Engineer: The target is acyl carrier protein NodF from Hoeflea marina: MRNQEIFETTRRIIAERAELDPASITHDTALADLDIHSLDLTEIIFDIEESFNIEVELDTVAAWEKLKTVDNIVALVAVLTGKDA

The starting antibody Fv, numbered sequentially along each chain, is: VH: EVQLVQSGAEVKKPGESLKISCKGSGYTFTDARIGWVRQMPGEGLEWLGIISPETSFTKYSPSFQGQVTISVDKSINTAYLHWSSLKASDTAMYFCARVPRGPTKSRSSGLVMAPWGQGTLVTVSS VL: EIQMTQSPSTLSASVGDRVTITCRASQSVGDVLAWYQQKPGKAPKLLIYKASTLHSGVPSRFSASGSGTEFTLTISGLQPDDFATYYCQQLFSSNFAFGQGTKVEIK

Backbone model:
């Protein structure tokens, strides 16, 4: 399933940066709880963009505030990949 | 020593095509991204776009989308900037720069552009 | 698209002066901001990354601070080698925009 593939890729990327077991990351995991500072999130998003060949716009305060949980990222990627189909 | 070496200066006429190059050495070329920057005569630095050599994934500045093509040949550690039809307003110095990927444990590292190539002067005049 | 605005555009100073250059972002860029020095005919040289971290080999008279939308670069005890143009750059969003530059000239 496409959303499950997006979730699995997203949690692998995040787990690598946070040095966590991927299994400890769920849809509802808050990014702030993973001790990731702003630079790490920027790199995480870039890795996701490259993995799915999409462009994620992060140049507004509203965009950053919407990316609070893993599921927020998954939902955004799902919309962007659907538009590129 | 990590180096980026750019192709030599170019003098072209409007409407001609041009491809300039940026060759990386002293590091694993696919471990970092390559960014391109324009500087028009007497003016500041302008971001053009970035490429990931491993995947050829590119992102362009919105101002330059569709005006120039960024590409890479990772077998020869070289990135390119390509115009299909030059305009006089393309007259500028063009720089490439290495944009390292943050390492996995890089909580103290920042995105950065270093080192830079020496620049390629492109002059477009009739 | 994030806009980066530097001030002043030109700054006249003497050797030994303390100079401060300001960079403002139209939206928050966190601490994902770099400073560069450029001399005529040369490629830019990295000074500061992550808003305040000195790049290897950069003299300690250079310092920087800020986060979010407002950033400063300070040169304490200006030297002859420091007369150049300085640029900030945000690397937070995909449009890695530069400020317009600040030229530091001999008074």
């Amino acid at each position: 399933m496409r959303n499950q593939e997006i979730f699995e890729t997203t949690r692998r990327i995040i787990a690598e940066r946070a040095e966590l077991d991927p299994a400890s990351i769920t849809h509802d995991t808050a990014l702030a709880d993973l001790d990731i500072h702003s630079l790490d999130l920027t790199e995480i998003i870039f890795d996701i963009e490259e993995s799915f060949n999409i462009e994620v716009e992060l140049d507004t305060v509203a965009a950053w505030e919407k990316l609070k949980t893993v599921d927020n990222i998954v939902a955004l990627v799902a919309v962007l990949t659907g538009k590129d189909a | 020593e990590v180096q980026l070496v750019q192709s030599g200066a170019e003098v072209k006429k409007p409407g001609e095509s041009l491809k300039i190059s940026c060759k990386g050495s002293g590091y694993t070329f696919t471990d970092a991204r390559i960014g391109w920057v324009r500087q028009m005569p007497g003016e500041g630095l302008e971001w053009l776009g970035i490429i990931s050599p491993e995947t050829s994934f590119t992102k362009y500045s919105p101002s330059f989308q569709g005006q120039v093509t960024i590409s890479v040949d990772k077998s020869i550690n070289t990135a390119y900037l390509h115009w299909s039809s030059l305009k006089a307003s393309d007259t500028a110095m063009y720089f490439c720069a290495r944009v390292p990927r943050g390492p996995t444990k890089s909580r103290s590292s920042g995105l950065v552009m270093a080192p830079w190539g020496q620049g390629t002067l492109v002059t477009v005049s009739s | 698209e994030i806009q980066m605005t530097q001030s002043p555009s030109t700054l006249s100073a003497s050797v030994g002066d303390r100079v401060t250059i300001t960079c403002r972002a139209s939206q928050s860029v966190g601490d994902v901001l770099a400073w560069y020095q450029q001399k005529p005919g040369k490629a830019p040289k990295l000074l500061i990354y992550k808003a305040s971290t000195l790049h290897s080999g950069v003299p300690s008279r250079f310092s920087a601070s800020g986060s979010g939308t407002e950033f400063t670069l300070t040169i304490s005890g200006l030297q002859p080698d420091d007369f150049a143009t300085y640029y900030c750059q945000q690397l937070f969003s995909s449009n890695f925009a530069f400020g317009q530059g600040t030229k530091v000239e001999i008074k």

Analyst: Every structure and binding effect discussed here is computed, not measured.

Engineer: Assuming a mutant with VH P103M and S108Y were built, would it beat the starting design?

Analyst: Probably not; they're predicted to be even. In CDR-H3, the methionine only grazes target R17, as the proline does, and neither serine nor tyrosine at 108 holds a contact. The extra bulk appears to go unused.

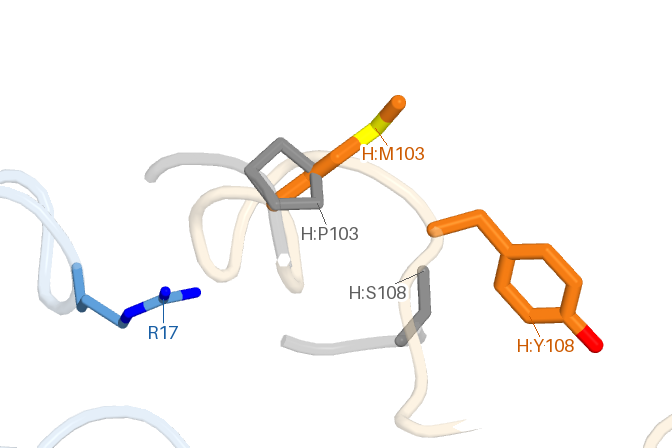
VH S108Y and P103M near target R17, with the old binder overlaid on the new pose, old side chains gray, new ones orange and target residues blue. These views use one predicted model apiece and draw its polar contacts as dashes; the text goes by what most predictions agree on, which may be fewer bonds.

Engineer: Do VH T104R and L111F with VL D31E reduce affinity?

Analyst: No, predicted affinity holds steady. VH R104 hydrogen-bonds to the backbone of target E16, and VH F111 extends the leucine's contact with target E43 to T42 and F46. VL E31 merely brushes the target. The added contacts bring no clear benefit.

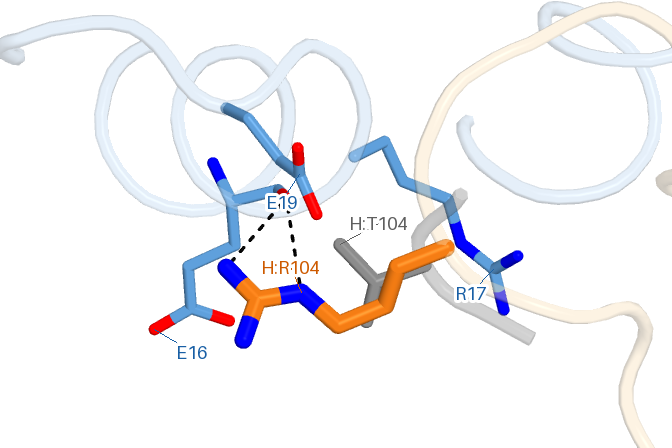
VH T104R with target E16, R17 and E19.

Engineer: I'm worried VH I50F, F57L and R107Q might wreck binding. Should I be?

Analyst: No, they seem to leave predicted binding alone. In CDR-H2, F57 lies across target E49, E50, N53 and I54, whereas leucine keeps only E50. VH F50 meets target F46 as the isoleucine does, and VH Q107 gives up target H37. New contacts from VH T104 and K105 may offset the losses.

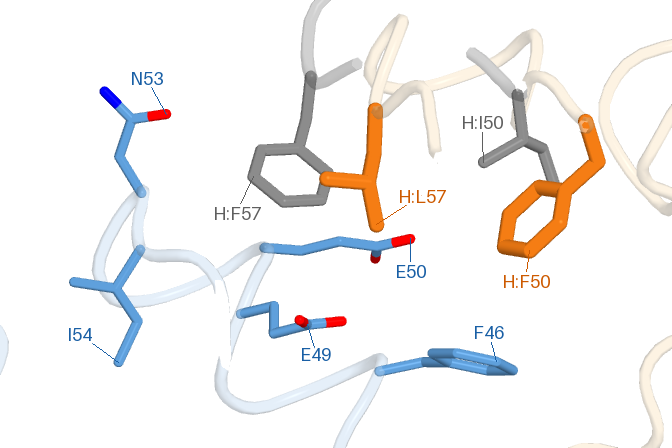
VH F57L and I50F with target F46, E49, E50, N53 and I54.

Engineer: Would a mutant with VH F57L, VH S106R and VL F92D bind better?

Analyst: Probably not; it's predicted to fall far short, with no reliable docking to read contacts from. It removes the VH F57 ring and puts a charge where VL F92 meets target W64, while VH S106 starts out only skimming target D40. Burying aspartate is generally costly, but no edit is isolated.

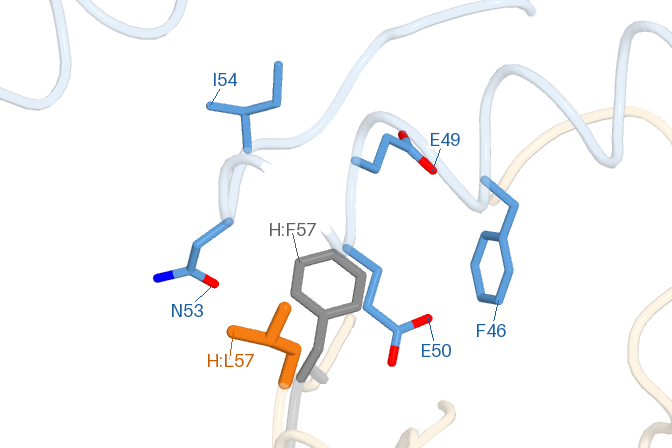
VH F57L overlaid on the earlier design's pose, with target F46, E49, E50, N53 and I54.

Engineer: Do VH F57R and R107N reduce affinity?

Analyst: Yes, the predicted drop is large, and again the pose is uncertain. Arginine might seem suited to target E49 and E50, but a flexible, charged chain may be a poor substitute for a flat ring. The edit at 107, which otherwise touches target H37, could also contribute.

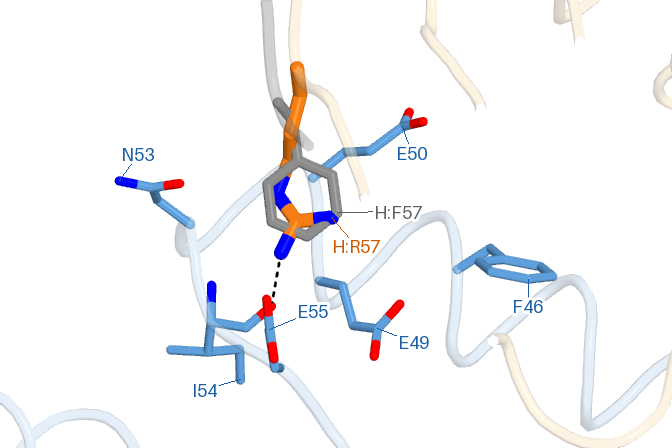
VH F57R with target F46, E49, E50, N53, I54 and E55.

Engineer: Should I worry about VH R101L, S108T and S109F?

Analyst: Yes, binding is predicted to worsen. R101 in CDR-H3 forms salt bridges with target D47 and E50, which leucine cannot do, and none of the new side chains holds a contact. Losing that charge pairing is the likeliest cause, though the edits come together.

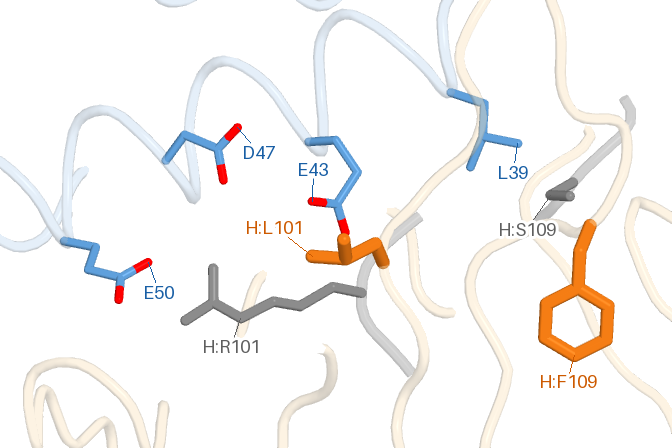
VH R101L and S109F with target L39, E43, D47 and E50.

Engineer: If VH S109V were built alone, would it come out ahead?

Analyst: Probably not; the prediction is a tie. Serine only grazes target L39 and valine makes no lasting contact, so there seems little to lose or gain.

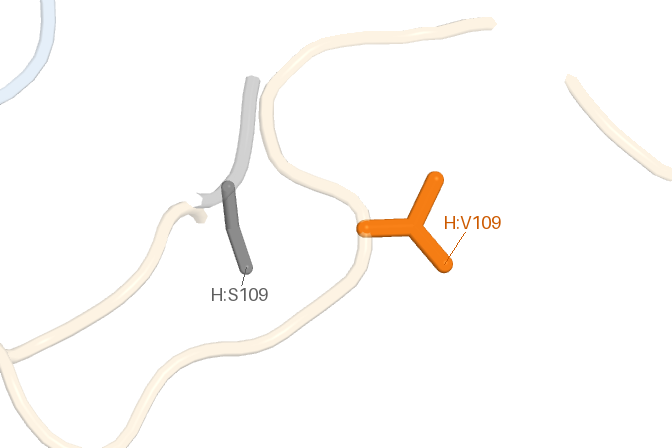
VH S109V, with the old binder overlaid on the new pose and no target residue close enough to draw.

Engineer: Do VH K59N and R107A with VL Q27N weaken binding?

Analyst: Yes, they reduce predicted affinity. VH N59 loses lysine's salt bridge to target E49 and its packing against F46 and E55. In CDR-L1, N27 loses glutamine's hydrogen bonds to the backbone of target D59, T60 and V61. Both asparagines may be too short. VH A107 also lets go of target H37.

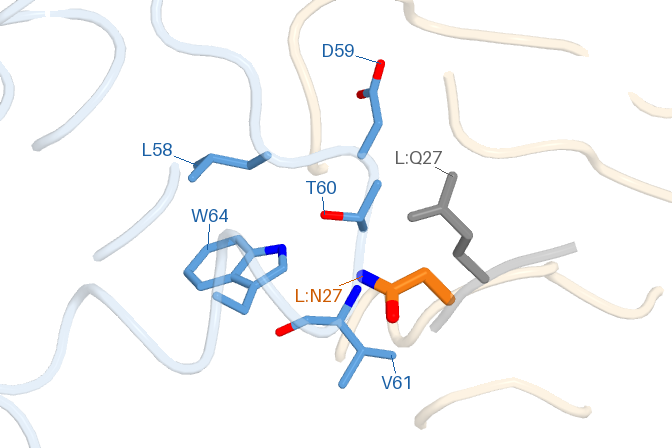
VL Q27N with target L58, D59, T60, V61 and W64.

Engineer: Might VL D31S damage binding?

Analyst: No, it seems to leave modelled binding alone. The aspartate has no stable partner and serine just brushes target S38. Removing a negative charge near this acidic target isn't enough here.

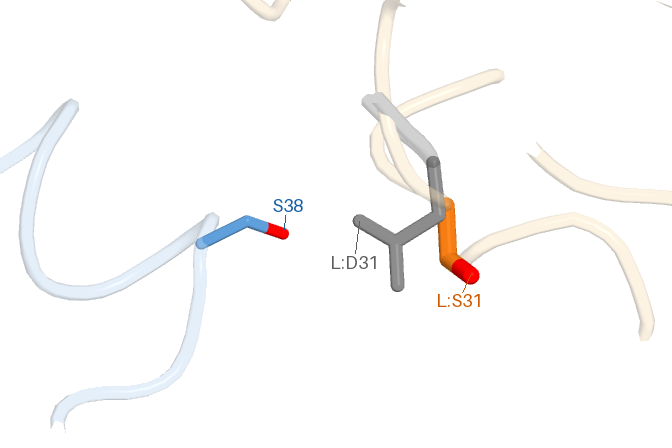
VL D31S with target S38.

Engineer: Would VL Q27H with S93K outdo the working design?

Analyst: Probably not; they're expected to be level. VL H27 loses the backbone hydrogen bonds to the target's D59 loop. In CDR-L3, K93 trades serine's contact with target D59 for a hydrogen bond to the V56 backbone. These may cancel, and VL Q27 appears dispensable in this combination.

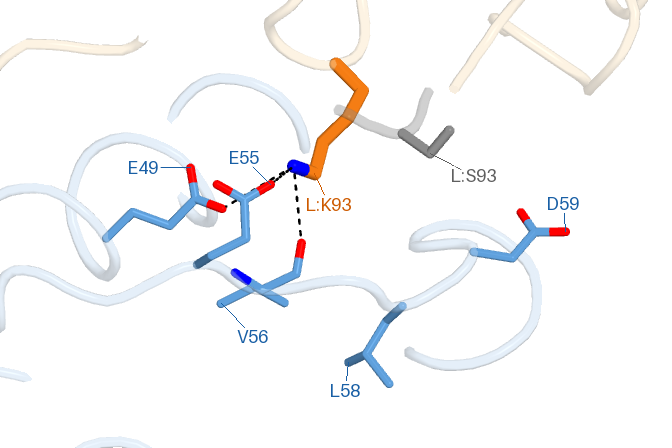
VL S93K with target E49, E55, V56, L58 and D59.

Engineer: Do VH R107E and VL F92L reduce affinity?

Analyst: No, they raise predicted affinity, and this mutant becomes the working design. VL L92 keeps the nonpolar contact with target W64, while VH E107 leaves target H37 and finds no partner. Elsewhere, VH S52 and K105 gain hydrogen bonds to target E50 and R17, but VH R33 and G102 lose their links to target E43. The contacts don't clearly explain the gain or assign it to either edit.

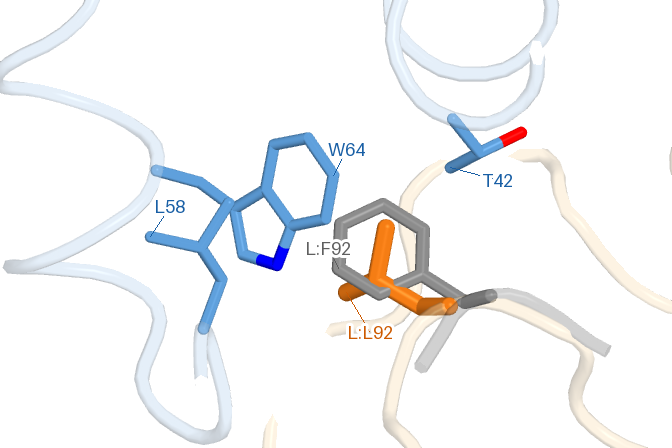
VL F92L with target T42, L58 and W64.

Engineer: I'm worried VL G30F might spoil that. Should I be?

Analyst: No, it should enhance predicted binding, so it joins the working design. Glycine at this CDR-L1 position makes no contact, whereas phenylalanine rests against target S38 and W64, and neighbouring VL D31 gains a hydrogen bond to S38. This edit earns the credit alone, probably by covering exposed tryptophan surface.

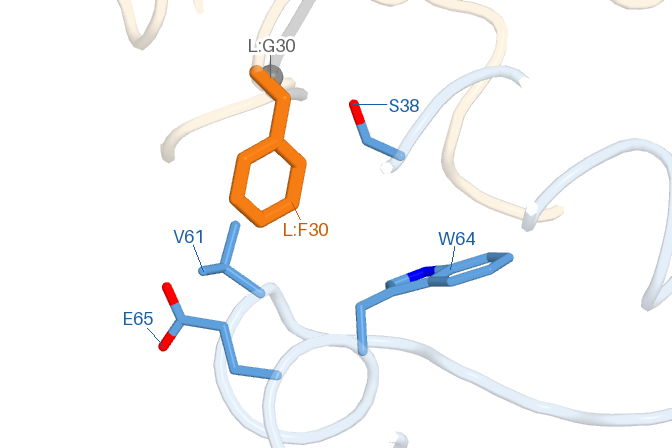
VL G30F with target S38, V61, W64 and E65.

Engineer: Would VH E107S with VL F30G and L92F beat the working design?

Analyst: Probably not; it's predicted to fall short. VL G30 gives up target S38 and W64, though VL F92 still touches W64, and VH 107 makes no contact either way. Losing the ring at VL 30 is a plausible cause, given its benefit alone.

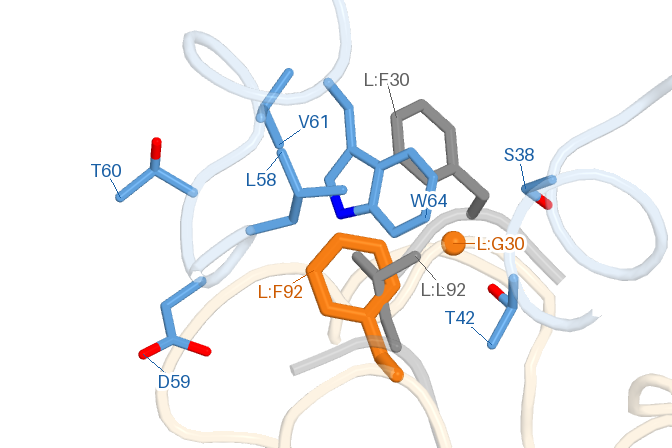
VL L92F and F30G with target S38, T42, L58, D59, T60, V61 and W64.

Engineer: Do VH K59N and K105T lower affinity?

Analyst: Yes, the predicted loss is large. VH N59 again forfeits the salt bridge to target E49. In the working design, VH K105 pairs with target D35, lies against R17 and A18, and bonds backbone to backbone with R17; threonine only skims E19. Stripping long, positive side chains from both acidic sites probably explains it, though their shares are unknown.

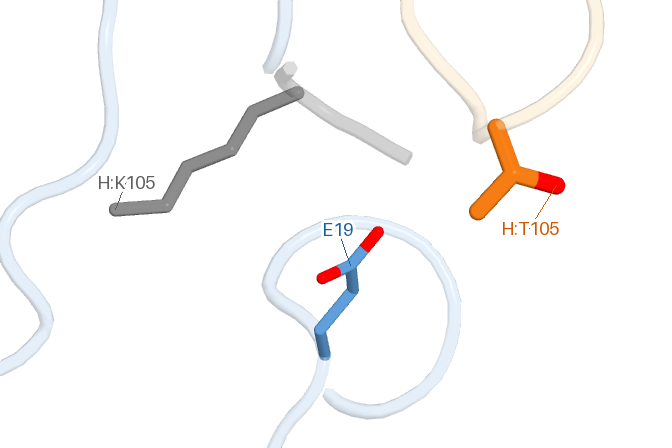
VH K105T near target E19, with the old binder overlaid on the new pose.

Engineer: Is VH F57L on its own a cause for worry?

Analyst: Yes, binding is predicted to worsen greatly. Leucine keeps target E49 and E50 but loses F46 and N53, and nearby VH T55 loses its hydrogen bond to E50. The ring's breadth seems important. The earlier mutant that tolerates leucine also carries VH I50F, whose ring might compensate at target F46, but that isn't isolated.

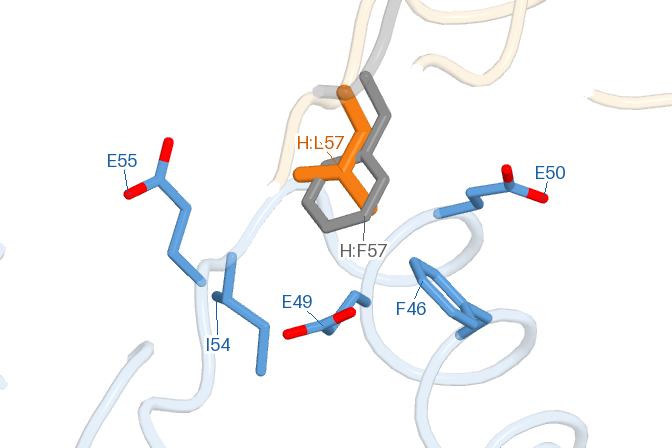
VH F57L with target F46, E49, E50, I54 and E55, the old binder overlaid on the new pose.

Engineer: Assuming VH S106D were built, would it bind better?

Analyst: Probably not; it's expected to fall behind. Serine sits just beside target E19, while aspartate makes no contact, and VH T104 and K105 lose their hold on target E19 and R17. Repulsion from E19 may displace this stretch of CDR-H3.

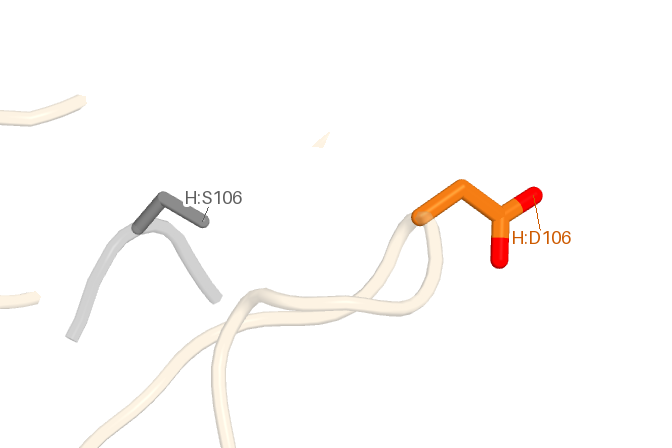
VH S106D, with the old binder overlaid on the new pose and no target residue near enough to show.

Engineer: Do VH E54K, G102S and S109Q reduce affinity?

Analyst: No, predicted affinity rises, and all are carried into the working design. VH S102 keeps glycine's backbone bond to target R17 and adds backbone and side-chain hydrogen bonds to target E43. VH Q109 retains serine's backbone bond to E43. VH K54 only grazes target E50, but its charge reversal may suit that acidic patch. No edit can be credited separately.

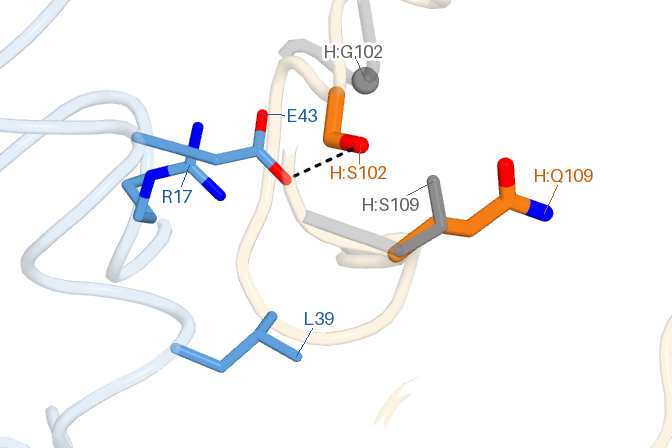
VH G102S and S109Q with target R17, L39 and E43.

Engineer: Could VH S108T with VL F96P wreck binding?

Analyst: No, predicted binding barely moves, so the working design stays. VH S108 now hydrogen-bonds to target D40 and E43; threonine keeps D40 and leans on L39, but loses E43, perhaps an even trade. VL 96 has no steady contact before or after.

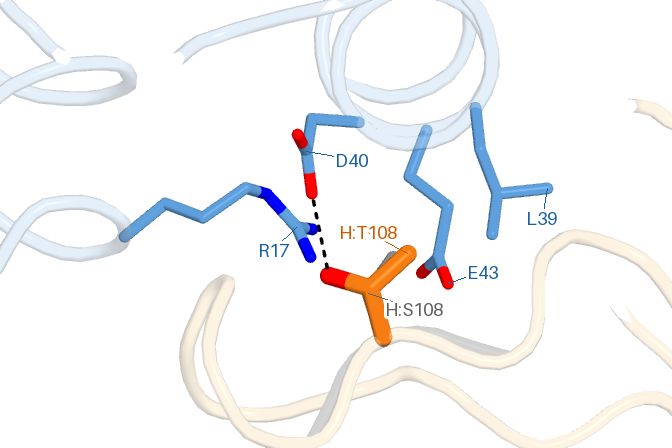
VH S108T with target R17, L39, D40 and E43.

Engineer: Which design is best overall?

Analyst: The one carrying VH E54K, G102S, R107E and S109Q with VL G30F and F92L. It has a confidently modelled interface and is predicted to bind far better than the start: VH: EVQLVQSGAEVKKPGESLKISCKGSGYTFTDARIGWVRQMPGEGLEWLGIISPKTSFTKYSPSFQGQVTISVDKSINTAYLHWSSLKASDTAMYFCARVPRSPTKSESQGLVMAPWGQGTLVTVSS VL: EIQMTQSPSTLSASVGDRVTITCRASQSVFDVLAWYQQKPGKAPKLLIYKASTLHSGVPSRFSASGSGTEFTLTISGLQPDDFATYYCQQLLSSNFAFGQGTKVEIK

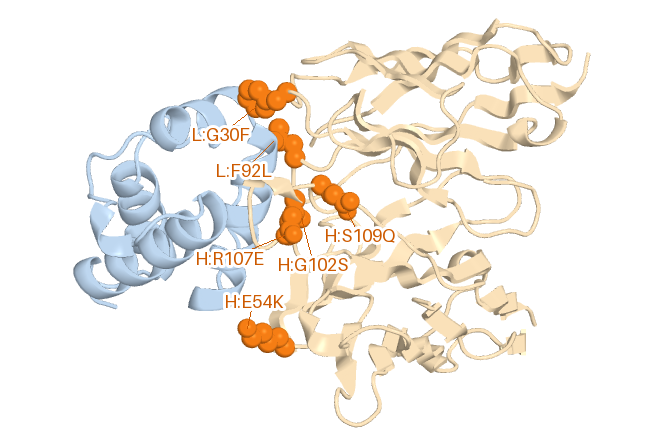
The final complex, target pale blue and binder pale orange, with side chains that differ from the start as orange spheres.

Engineer: What does this target want from a binder?

Analyst: The predictions favor nonpolar contact at two patches. Around target F46, that means a broad aromatic at VH 57, flanked by VH I50 and L111. At target W64, it means phenylalanine at VL 30 and a hydrophobic residue such as leucine at VL 92.

They also favor long, positive side chains facing the target's acids: VH K59 at E49, VH R33 and R101 at D47, and VH K105 at D35. Small hydrogen-bond donors fit too, with VH S52 and T55 at target E50, and VH S102 and S108 at target E43.

They disfavor replacing the VH 57 ring and putting aspartate at VH 106. Mutants that remove the positive charge at VH 59, 101 or 105, or put aspartate at VL 92, also fare poorly, though always alongside other edits. Added bulk seems to offer little where it doesn't reach the target.